The target is a DUF2218 domain-containing protein from Cyanophyceae, the cyanobacteria.

Target sequence: MNHQPFSTQGSSAAFEKEALKRFRQLTALLPSRCQIYREVWGESTVLTLDFEACPTQLATVKDQAMMLLLVADHLGLAQSLLFRLGPKIEGWINFATTDS

The binder is a 125-residue nanobody, starting as: EVQLVESGGGVVQPGGSLRLSCAASGFTVSKYHMYWYRQAAGIERELIAAINADGGTAYVDSVKGRFTISRDNSENTMYLQMNSLRAEDTGLYYCARQPPSPGGNFWDPDKIDSWGQGTLVTVSS

Co-folded model of the target and the binder:
């Protein structure tokens, strides 16, 4: 299924910015003060959700982690999410391998 | 019956290396999400490295490129190779286990169900 493929050629920053905007639109429960961005973490690129500016909402959003991951994957942003409180890592999620 | 036993801690000079081991019994290491945490004096315990059941690894920025998490399934043991050690790496190092969850690999500190006793690493000249 080929929706919204990413290209590393020339337009990747503009495409990423638009994809992040779409992510917020599709995940309306995500707090506006939650910073979102892509970063390399481990051996993969993740979509990071940083709750330093809204720490009390972290637990509630983590309850929706699988849904958020599905949206990020749909938009071609990432196949995993990282939850941060600034420098502190508070969780991550990826898809299970074939049979789990 | 589940046990996690850390070893390999000690005193080392800055720039030195140590390898920590986390020997597991009562479960199979490769079936679980496994973590290294550290705790410096007066600071909350922090995650530093993870290895998922699928073998994927992750590191916090402060150790990335210096520390390597791995496992040896034949020995049922997880390792942390620590290179280029700094004074701020001083602390008590714990391994931890999180049970698998259906549908995805989700690390959540609230789901960690076993901790080791810790092994002390002191980086001092």
């Amino acid at each position: 299924m080929n929706h919204q493929p990413f290209s590393t050629q020339g337009s990747s920053a503009a495409f990423e910015k638009e994809a992040l905007k779409r992510f917020r639109q599709l995940t309306a429960l995500l707090p506006s003060r939650c910073q979102i961005y892509r970063e390399v973490w481990g051996e993969s690129t993740v979509l990071t959700l940083d709750f330093e500016a809204c720490p009390t909402q972290l637990a509630t959003v983590k309850d929706q982690a699988m849904m958020l991951l599905l949206v990020a994957d749909h938009l071609g942003l990432a196949q995993s999410l990282l939850f941060r409180l600034g420098p502190k890592i508070e969780g991550w999620i990826n898809f299970a391998t074939t049979d789990s | 019956e589940v046990q996690l036993v850390e070893s390999g801690g000690g005193v080392v000079q800055p720039g030195g290396s140590l390898r920590l081991s986390c020997a597991a019994s009562g479960f199979t290491v490769s079936k679980y999400h496994m973590y290294w945490y550290r705790q410096a004096a007066g600071i909350e315990r922090e995650l530093i490295a993870a290895i998922n059941a699928d073998g994927g690894t992750a590191y916090v920025d402060s150790v990335k490129g210096r520390f390597t998490i791995s496992r040896d399934n034949s020995e049922n043991t997880m390792y942390l190779q620590m290179n280029s050690l700094r004074a701020e790496d001083t602390g008590l190092y714990y391994c931890a286990r999180q049970p698998p969850s259906p549908g995805g690999n989700f690390w959540d500190p609230d789901k960690i169900d076993s901790w080791g006793q810790g092994t002390l690493v002191t980086v001092s000249s």

The site combines a target strand, from Ile89 to Phe95, with the loop after it, a second strand carrying Phe83 and Arg84, and a helix carrying Lys62, Ala65 and Met66. Numbering is sequential along each chain, with no antibody scheme.

All structures and binding outcomes here are computed, not measured. Each trial changes residues in the parent, the best binder so far.

## Trial 1: Ala50 and Asp54

In the binder's CDR2 loop, Ala50 has no steady contact and Asp54 hydrogen-bonds to target Thr97. How do tyrosine in place of Ala50 and histidine in place of Asp54 affect recognition?

Prediction: Recognition suffers.

No reliable complex emerges. Losing the hydrogen bond or crowding position 50 could be responsible.

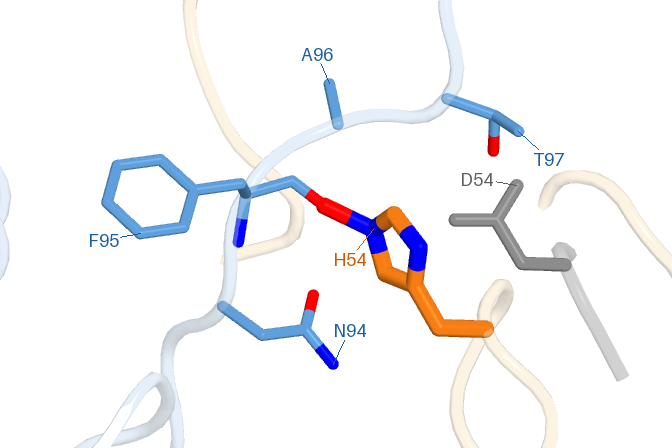
Histidine in place of Asp54 near target Thr97, with the old side chain gray, the new one orange and target residues blue. Throughout, dashed lines are the polar contacts of just the one model drawn; the text counts only contacts that most of the models share.

## Trial 2: Tyr59 and Asn105

Tyr59 in CDR2 grazes target Trp41 and Gly42. Asn105 in CDR3 pairs backbones with target Asn94 and also hydrogen-bonds to it separately. Would isoleucine in place of Tyr59 and arginine in place of Asn105 compromise the hold?

Prediction: Yes, probably.

The binder's placement becomes uncertain. Long, charged arginine may be unable to reproduce asparagine's bonding.

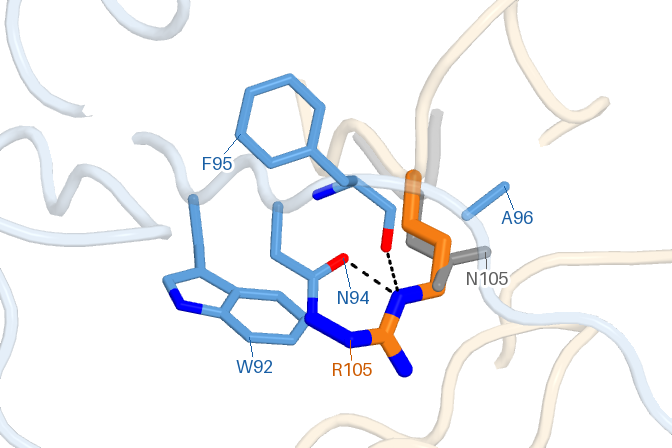
Arginine in place of Asn105, near target Asn94 and Ala96.

## Trial 3: Ala58 and Phe106

Ala58 in CDR2 brushes target Trp41, while Phe106 in CDR3 nestles among target Lys62, Ala65, Phe83, Trp92 and Ile93. Threonine in place of both: keep or toss?

Prediction: Toss; binding worsens.

No clear docking results, perhaps because threonine is too small to span helix and strand as the ring does.

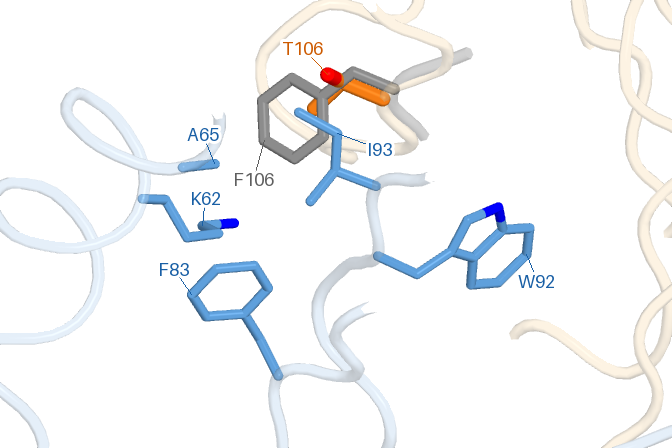
Threonine in place of Phe106, near target Ala65, Phe83 and Ile93.

## Trial 4: Val29 and Asn105

Val29 in CDR1 has no lasting contact, whereas Asn105 bonds to target Asn94. Is the binder improved by phenylalanine in place of Val29 and threonine in place of Asn105?

Prediction: It appears not; binding worsens.

The complex is poorly defined. Threonine is polar, but its hydroxyl may not reach where the amide does.

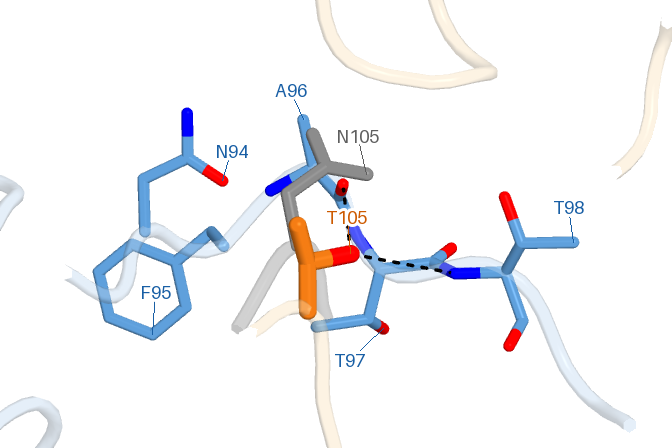
Threonine in place of Asn105, near target Asn94 through Thr98.

## Trial 5: Thr57, Phe106 and Trp107

Thr57 in CDR2 lacks a steady partner, and Phe106 sits between the target's helix and strand. Trp107 lies along target Ile89 through Trp92, pairing backbones with the latter. With lysine in place of Thr57, tyrosine in place of Phe106 and isoleucine in place of Trp107, is binding more or less avid?

Prediction: Less avid, it seems.

There are no trustworthy new contacts to explain this, and no single change can be blamed.

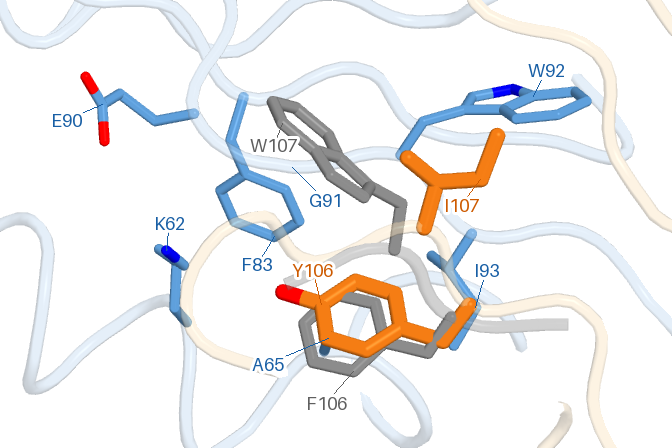
Tyrosine in place of Phe106 and isoleucine in place of Trp107, near target Lys62 and Trp92.

## Trial 6: Asn52 and Phe106

Asn52 in CDR2 skims target Trp92, which Phe106 presses against. What do serine in place of Asn52 and glutamate in place of Phe106 do for recognition?

Prediction: Recognition suffers.

The binder finds no convincing position. Burying a charge in a largely nonpolar patch is a plausible cost.

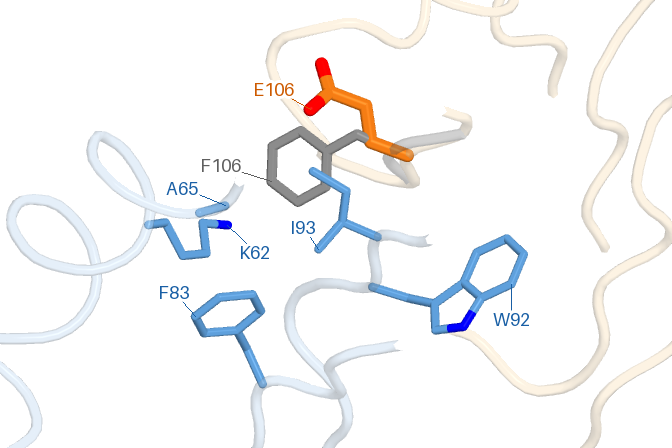
Glutamate in place of Phe106, near target Lys62, Phe83 and Ile93.

## Trial 7: Asn105 and Phe106

These neighbours engage target Asn94 and the patch around target Ile93, respectively. Would aspartate in place of Asn105 and glycine in place of Phe106 loosen the hold?

Prediction: Yes, most likely.

The arrangement is unresolved. Aspartate lacks the amide's hydrogen-bond donor and glycine removes the ring, and either loss could matter.

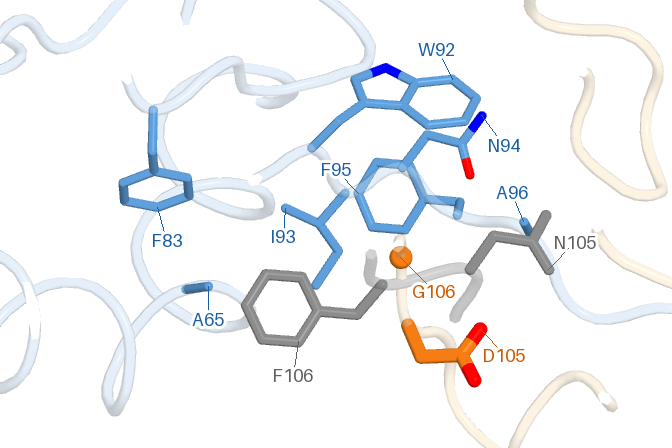
Aspartate in place of Asn105 and glycine in place of Phe106, near target Ile93 and Asn94.

## Trial 8: Asn52 and Thr57

Asn52 only grazes target Trp92, and Thr57 has no regular contact. Proline in place of Asn52 and aspartate in place of Thr57: keep or toss?

Prediction: Toss; binding weakens.

No dependable complex forms. The parent's sparse contacts here don't explain why, though proline might distort CDR2.

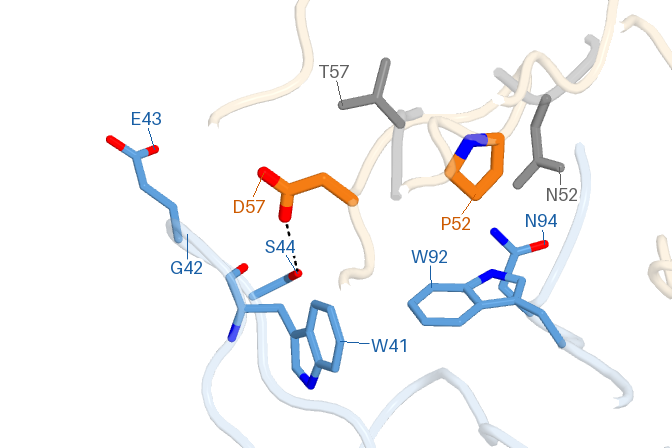
Proline in place of Asn52 and aspartate in place of Thr57, near target Trp41 and Trp92.

## Trial 9: Phe106 and Asp108

Both meet target Lys62, Phe106 by packing and Asp108 through a salt bridge. Do valine in place of Phe106 and proline in place of Asp108 improve the binder?

Prediction: Apparently not; binding worsens.

Docking becomes uncertain. Reduced bulk, lost charge or a constrained backbone could each contribute.

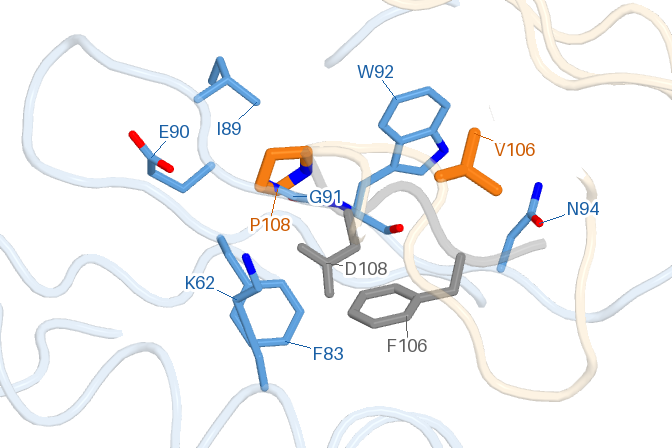
Valine in place of Phe106 and proline in place of Asp108, overlaid on the parent's pose near target Lys62 and Trp92.

## Trial 10: Asn105

Asn105 hydrogen-bonds with target Asn94. With just tyrosine in place of Asn105, does the nanobody bind more or less avidly?

Prediction: Less avidly, it seems.

This change alone leaves the binder without a clear placement, suggesting that the position suits a compact amide better than a bulky ring.

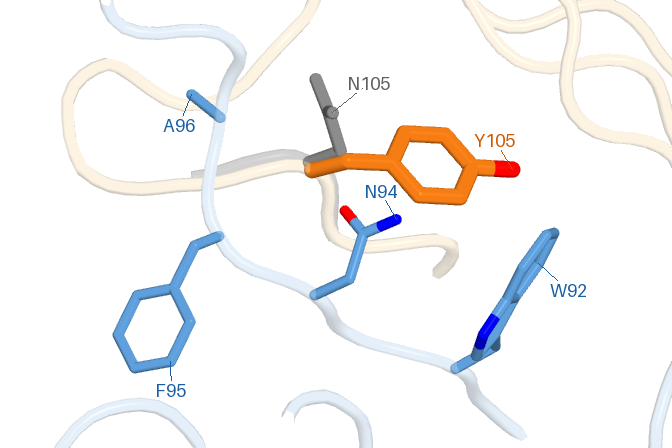
Tyrosine in place of Asn105, near target Trp92 and Asn94.

## Trial 11: Thr57 and Asn105

Thr57 has no steady partner, while Asn105 has target Asn94. How does recognition respond to valine in place of Thr57 and glutamine in place of Asn105?

Prediction: It suffers, so the starting design remains the parent.

The complex is again ill-defined. Glutamine keeps the amide, but its extra carbon may put that group out of position.

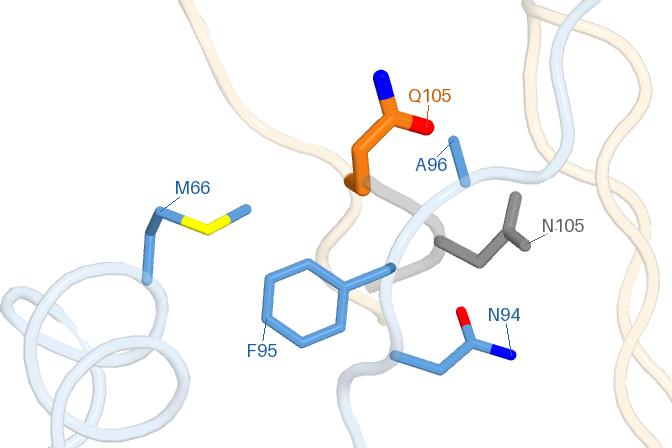
Glutamine in place of Asn105, near target Met66 and Asn94.

## Trial 12: Asn52, Ala58 and Gly104

All three make glancing contacts: Asn52 with target Trp92, Ala58 with target Trp41, and CDR3's Gly104 with target Met66, Asn94 and Ala96. Would aspartate in place of Asn52, isoleucine in place of Ala58 and valine in place of Gly104 compromise the hold?

Prediction: Unlikely; the hold tightens greatly, and this becomes the parent.

Ile58 rests against target Trp41 and Trp92, and Val104 against target Met66, Ile93, Asn94 and Phe95. Binder Gly103 gains a backbone hydrogen bond with target Ala96, while Asp52 has no steady contact. Filling nonpolar gaps probably helps, though the credit cannot be divided.

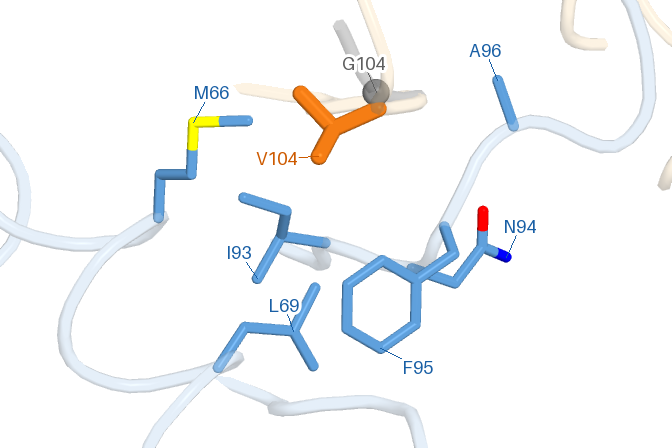
Valine in place of Gly104, near target Met66, Ile93 and Phe95.

## Trial 13: Asn105

Asn105 now leans on target Ala96 besides bonding to target Asn94. Threonine in place of Asn105: keep or toss?

Prediction: Toss; binding worsens sharply.

Even with this parent's added packing, no credible complex remains. Asparagine's particular bonding geometry seems important, which fits every replacement tried here.

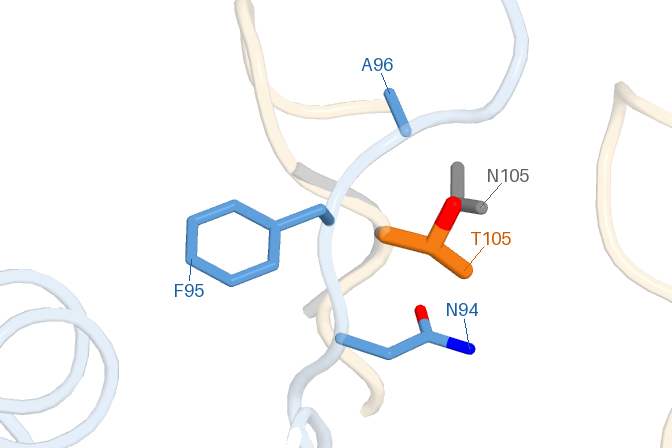
Threonine in place of Asn105, near target Asn94, Phe95 and Ala96.

## Trial 14: Asp52 and Thr57

Asp52 has no lasting contact, and Thr57 now brushes target Trp92. Is the binder improved by asparagine in place of Asp52 and lysine in place of Thr57?

Prediction: It appears so, and both changes carry forward.

Neither new residue touches the target steadily. Binder Pro109 also leaves target Glu90, and binder Asp110 loses a salt bridge to target Lys62, so the contacts don't explain the gain.

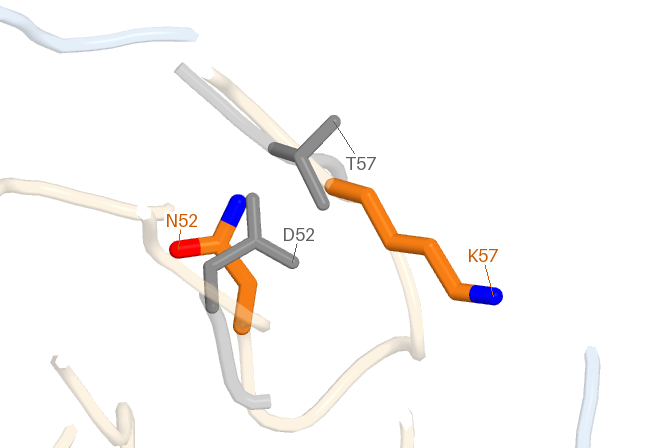
Asparagine in place of Asp52 and lysine in place of Thr57, with no target residue close enough to draw.

## Trial 15: Gly103 and Asp108

Gly103 pairs backbones with target Ala96, and Asp108 lies against target Lys62 in a salt bridge. With phenylalanine in place of Gly103 and glycine in place of Asp108, is binding more or less avid?

Prediction: Far less avid, it seems.

Phe103 keeps the backbone bond, but Gly108 has no steady contact. The binder shifts, its Asp61 gaining a salt bridge with target Arg84 while its Asp54, Val104 and Trp107 lose contacts with target Thr97, Asn94 and Ile89, respectively. Losing the charge at 108 may unseat the loop.

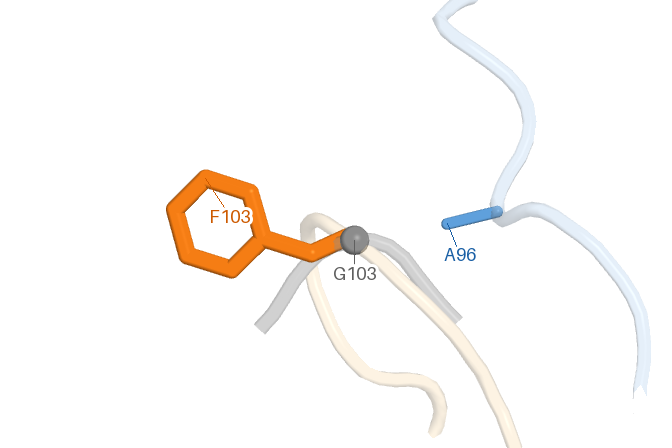
Phenylalanine in place of Gly103, near target Ala96.

## Trial 16: Asp108

Asp108 pairs its negative charge with target Lys62. What does phenylalanine in place of Asp108 do to recognition?

Prediction: Recognition suffers badly.

The ring touches target Lys62, Ala65, Phe83 and Gly91 through Ile93, but the salt bridge is gone. Binder Phe106 loses target Ala65, and binder Asp54 loses its bond to the backbone of target Thr97. The two rings probably compete for one patch.

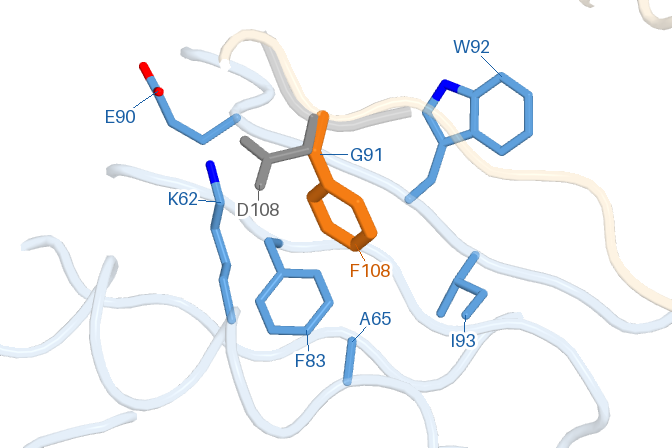
Phenylalanine in place of Asp108, near target Lys62, Ala65 and Phe83.

## Trial 17: Trp107

Trp107 covers target Ile89 through Trp92 and bonds to the latter's backbone. Would methionine in place of Trp107 compromise the hold?

Prediction: Unlikely; the hold probably tightens, making this the parent.

Met107 retains both backbone bonding and packing with target Trp92. Binder Leu47 meets target Ile89, and binder Pro109 and Asp110 regain target Glu90 and Lys62, although Val104 loses target Asn94 and Phe95. A slimmer side chain may let its neighbours settle closer.

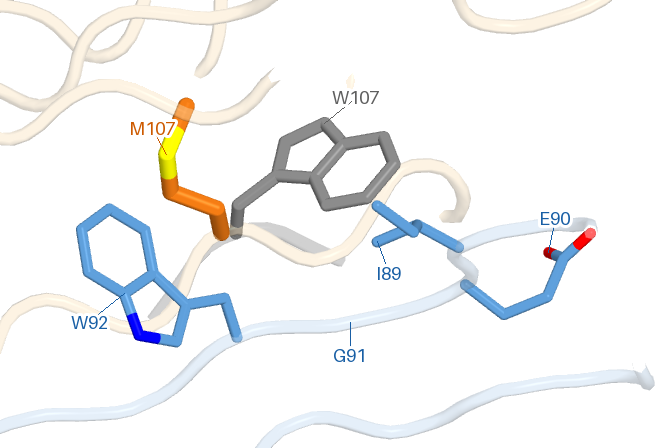
Methionine in place of Trp107, near target Ile89 through Trp92.

## Trial 18: Phe106 and Met107

Phe106 touches target Lys62, Ala65 and Ile93, while Met107 holds target Trp92. Tyrosine in place of Phe106 and valine in place of Met107: keep or toss?

Prediction: Keep both; binding improves.

Tyr106 hydrogen-bonds to the backbone of target Lys62 and still rests on target Ala65 and Ile93. Val107 preserves methionine's contacts, though binder Leu47 leaves target Ile89. The added hydroxyl and valine's preference for strands may both help. Tyrosine also appears in trial 5's losing combination, so context seems to matter.

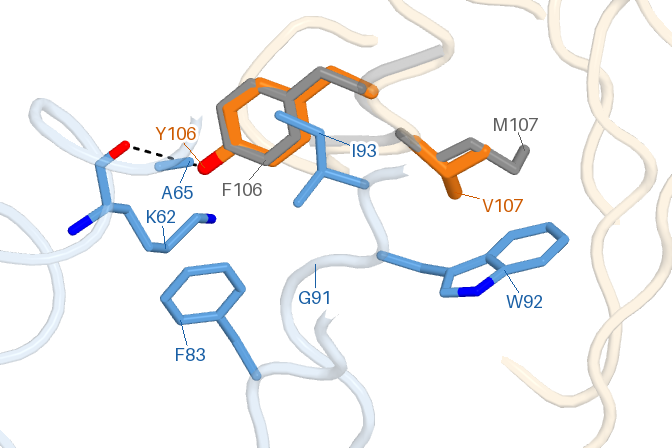
Tyrosine in place of Phe106 and valine in place of Met107, near target Lys62, Trp92 and Ile93.

## The resulting design

Trial 18 gives the best design, predicted to bind far better than the start. It carries Lys57, Ile58, Val104, Tyr106 and Val107, with position 52 back to asparagine.

Final sequence: EVQLVESGGGVVQPGGSLRLSCAASGFTVSKYHMYWYRQAAGIERELIAAINADGGKIYVDSVKGRFTISRDNSENTMYLQMNSLRAEDTGLYYCARQPPSPGVNYVDPDKIDSWGQGTLVTVSS

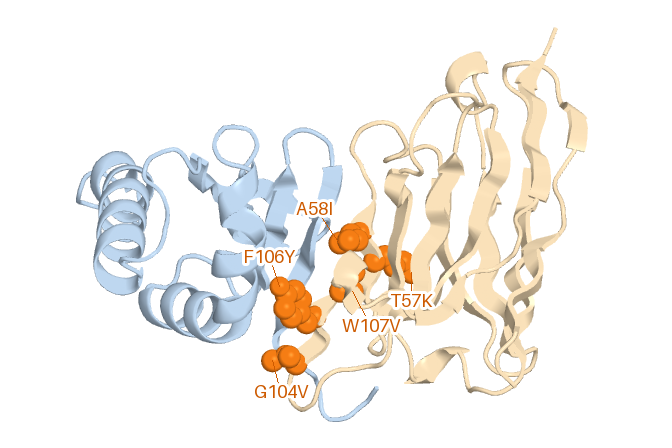
The final complex, with the target pale blue, the binder pale orange and side chains that differ from the start as orange spheres.

## What this target wants

The predictions favor a CDR3 that runs along the target's strand, with binder positions 103, 105 and 107 pairing backbones with target Ala96, Asn94 and Trp92. Within that loop they favor asparagine at 105, an aromatic ring at 106, and aspartates at 108 and 110 facing target Lys62. Position 107 needs no large ring, since methionine or valine serves in the later designs.

Branched nonpolar residues at binder positions 58 and 104, introduced together, cover target Trp41 and Trp92 and target Met66 and Ile93. Binder Asp54 and Asp61 add polar links to target Thr97 and Arg84.

The predictions argue most clearly against replacing Asn105 or trading Asp108 for another ring. Small or charged residues at 106 also look unfavorable, though they are only tested alongside other changes.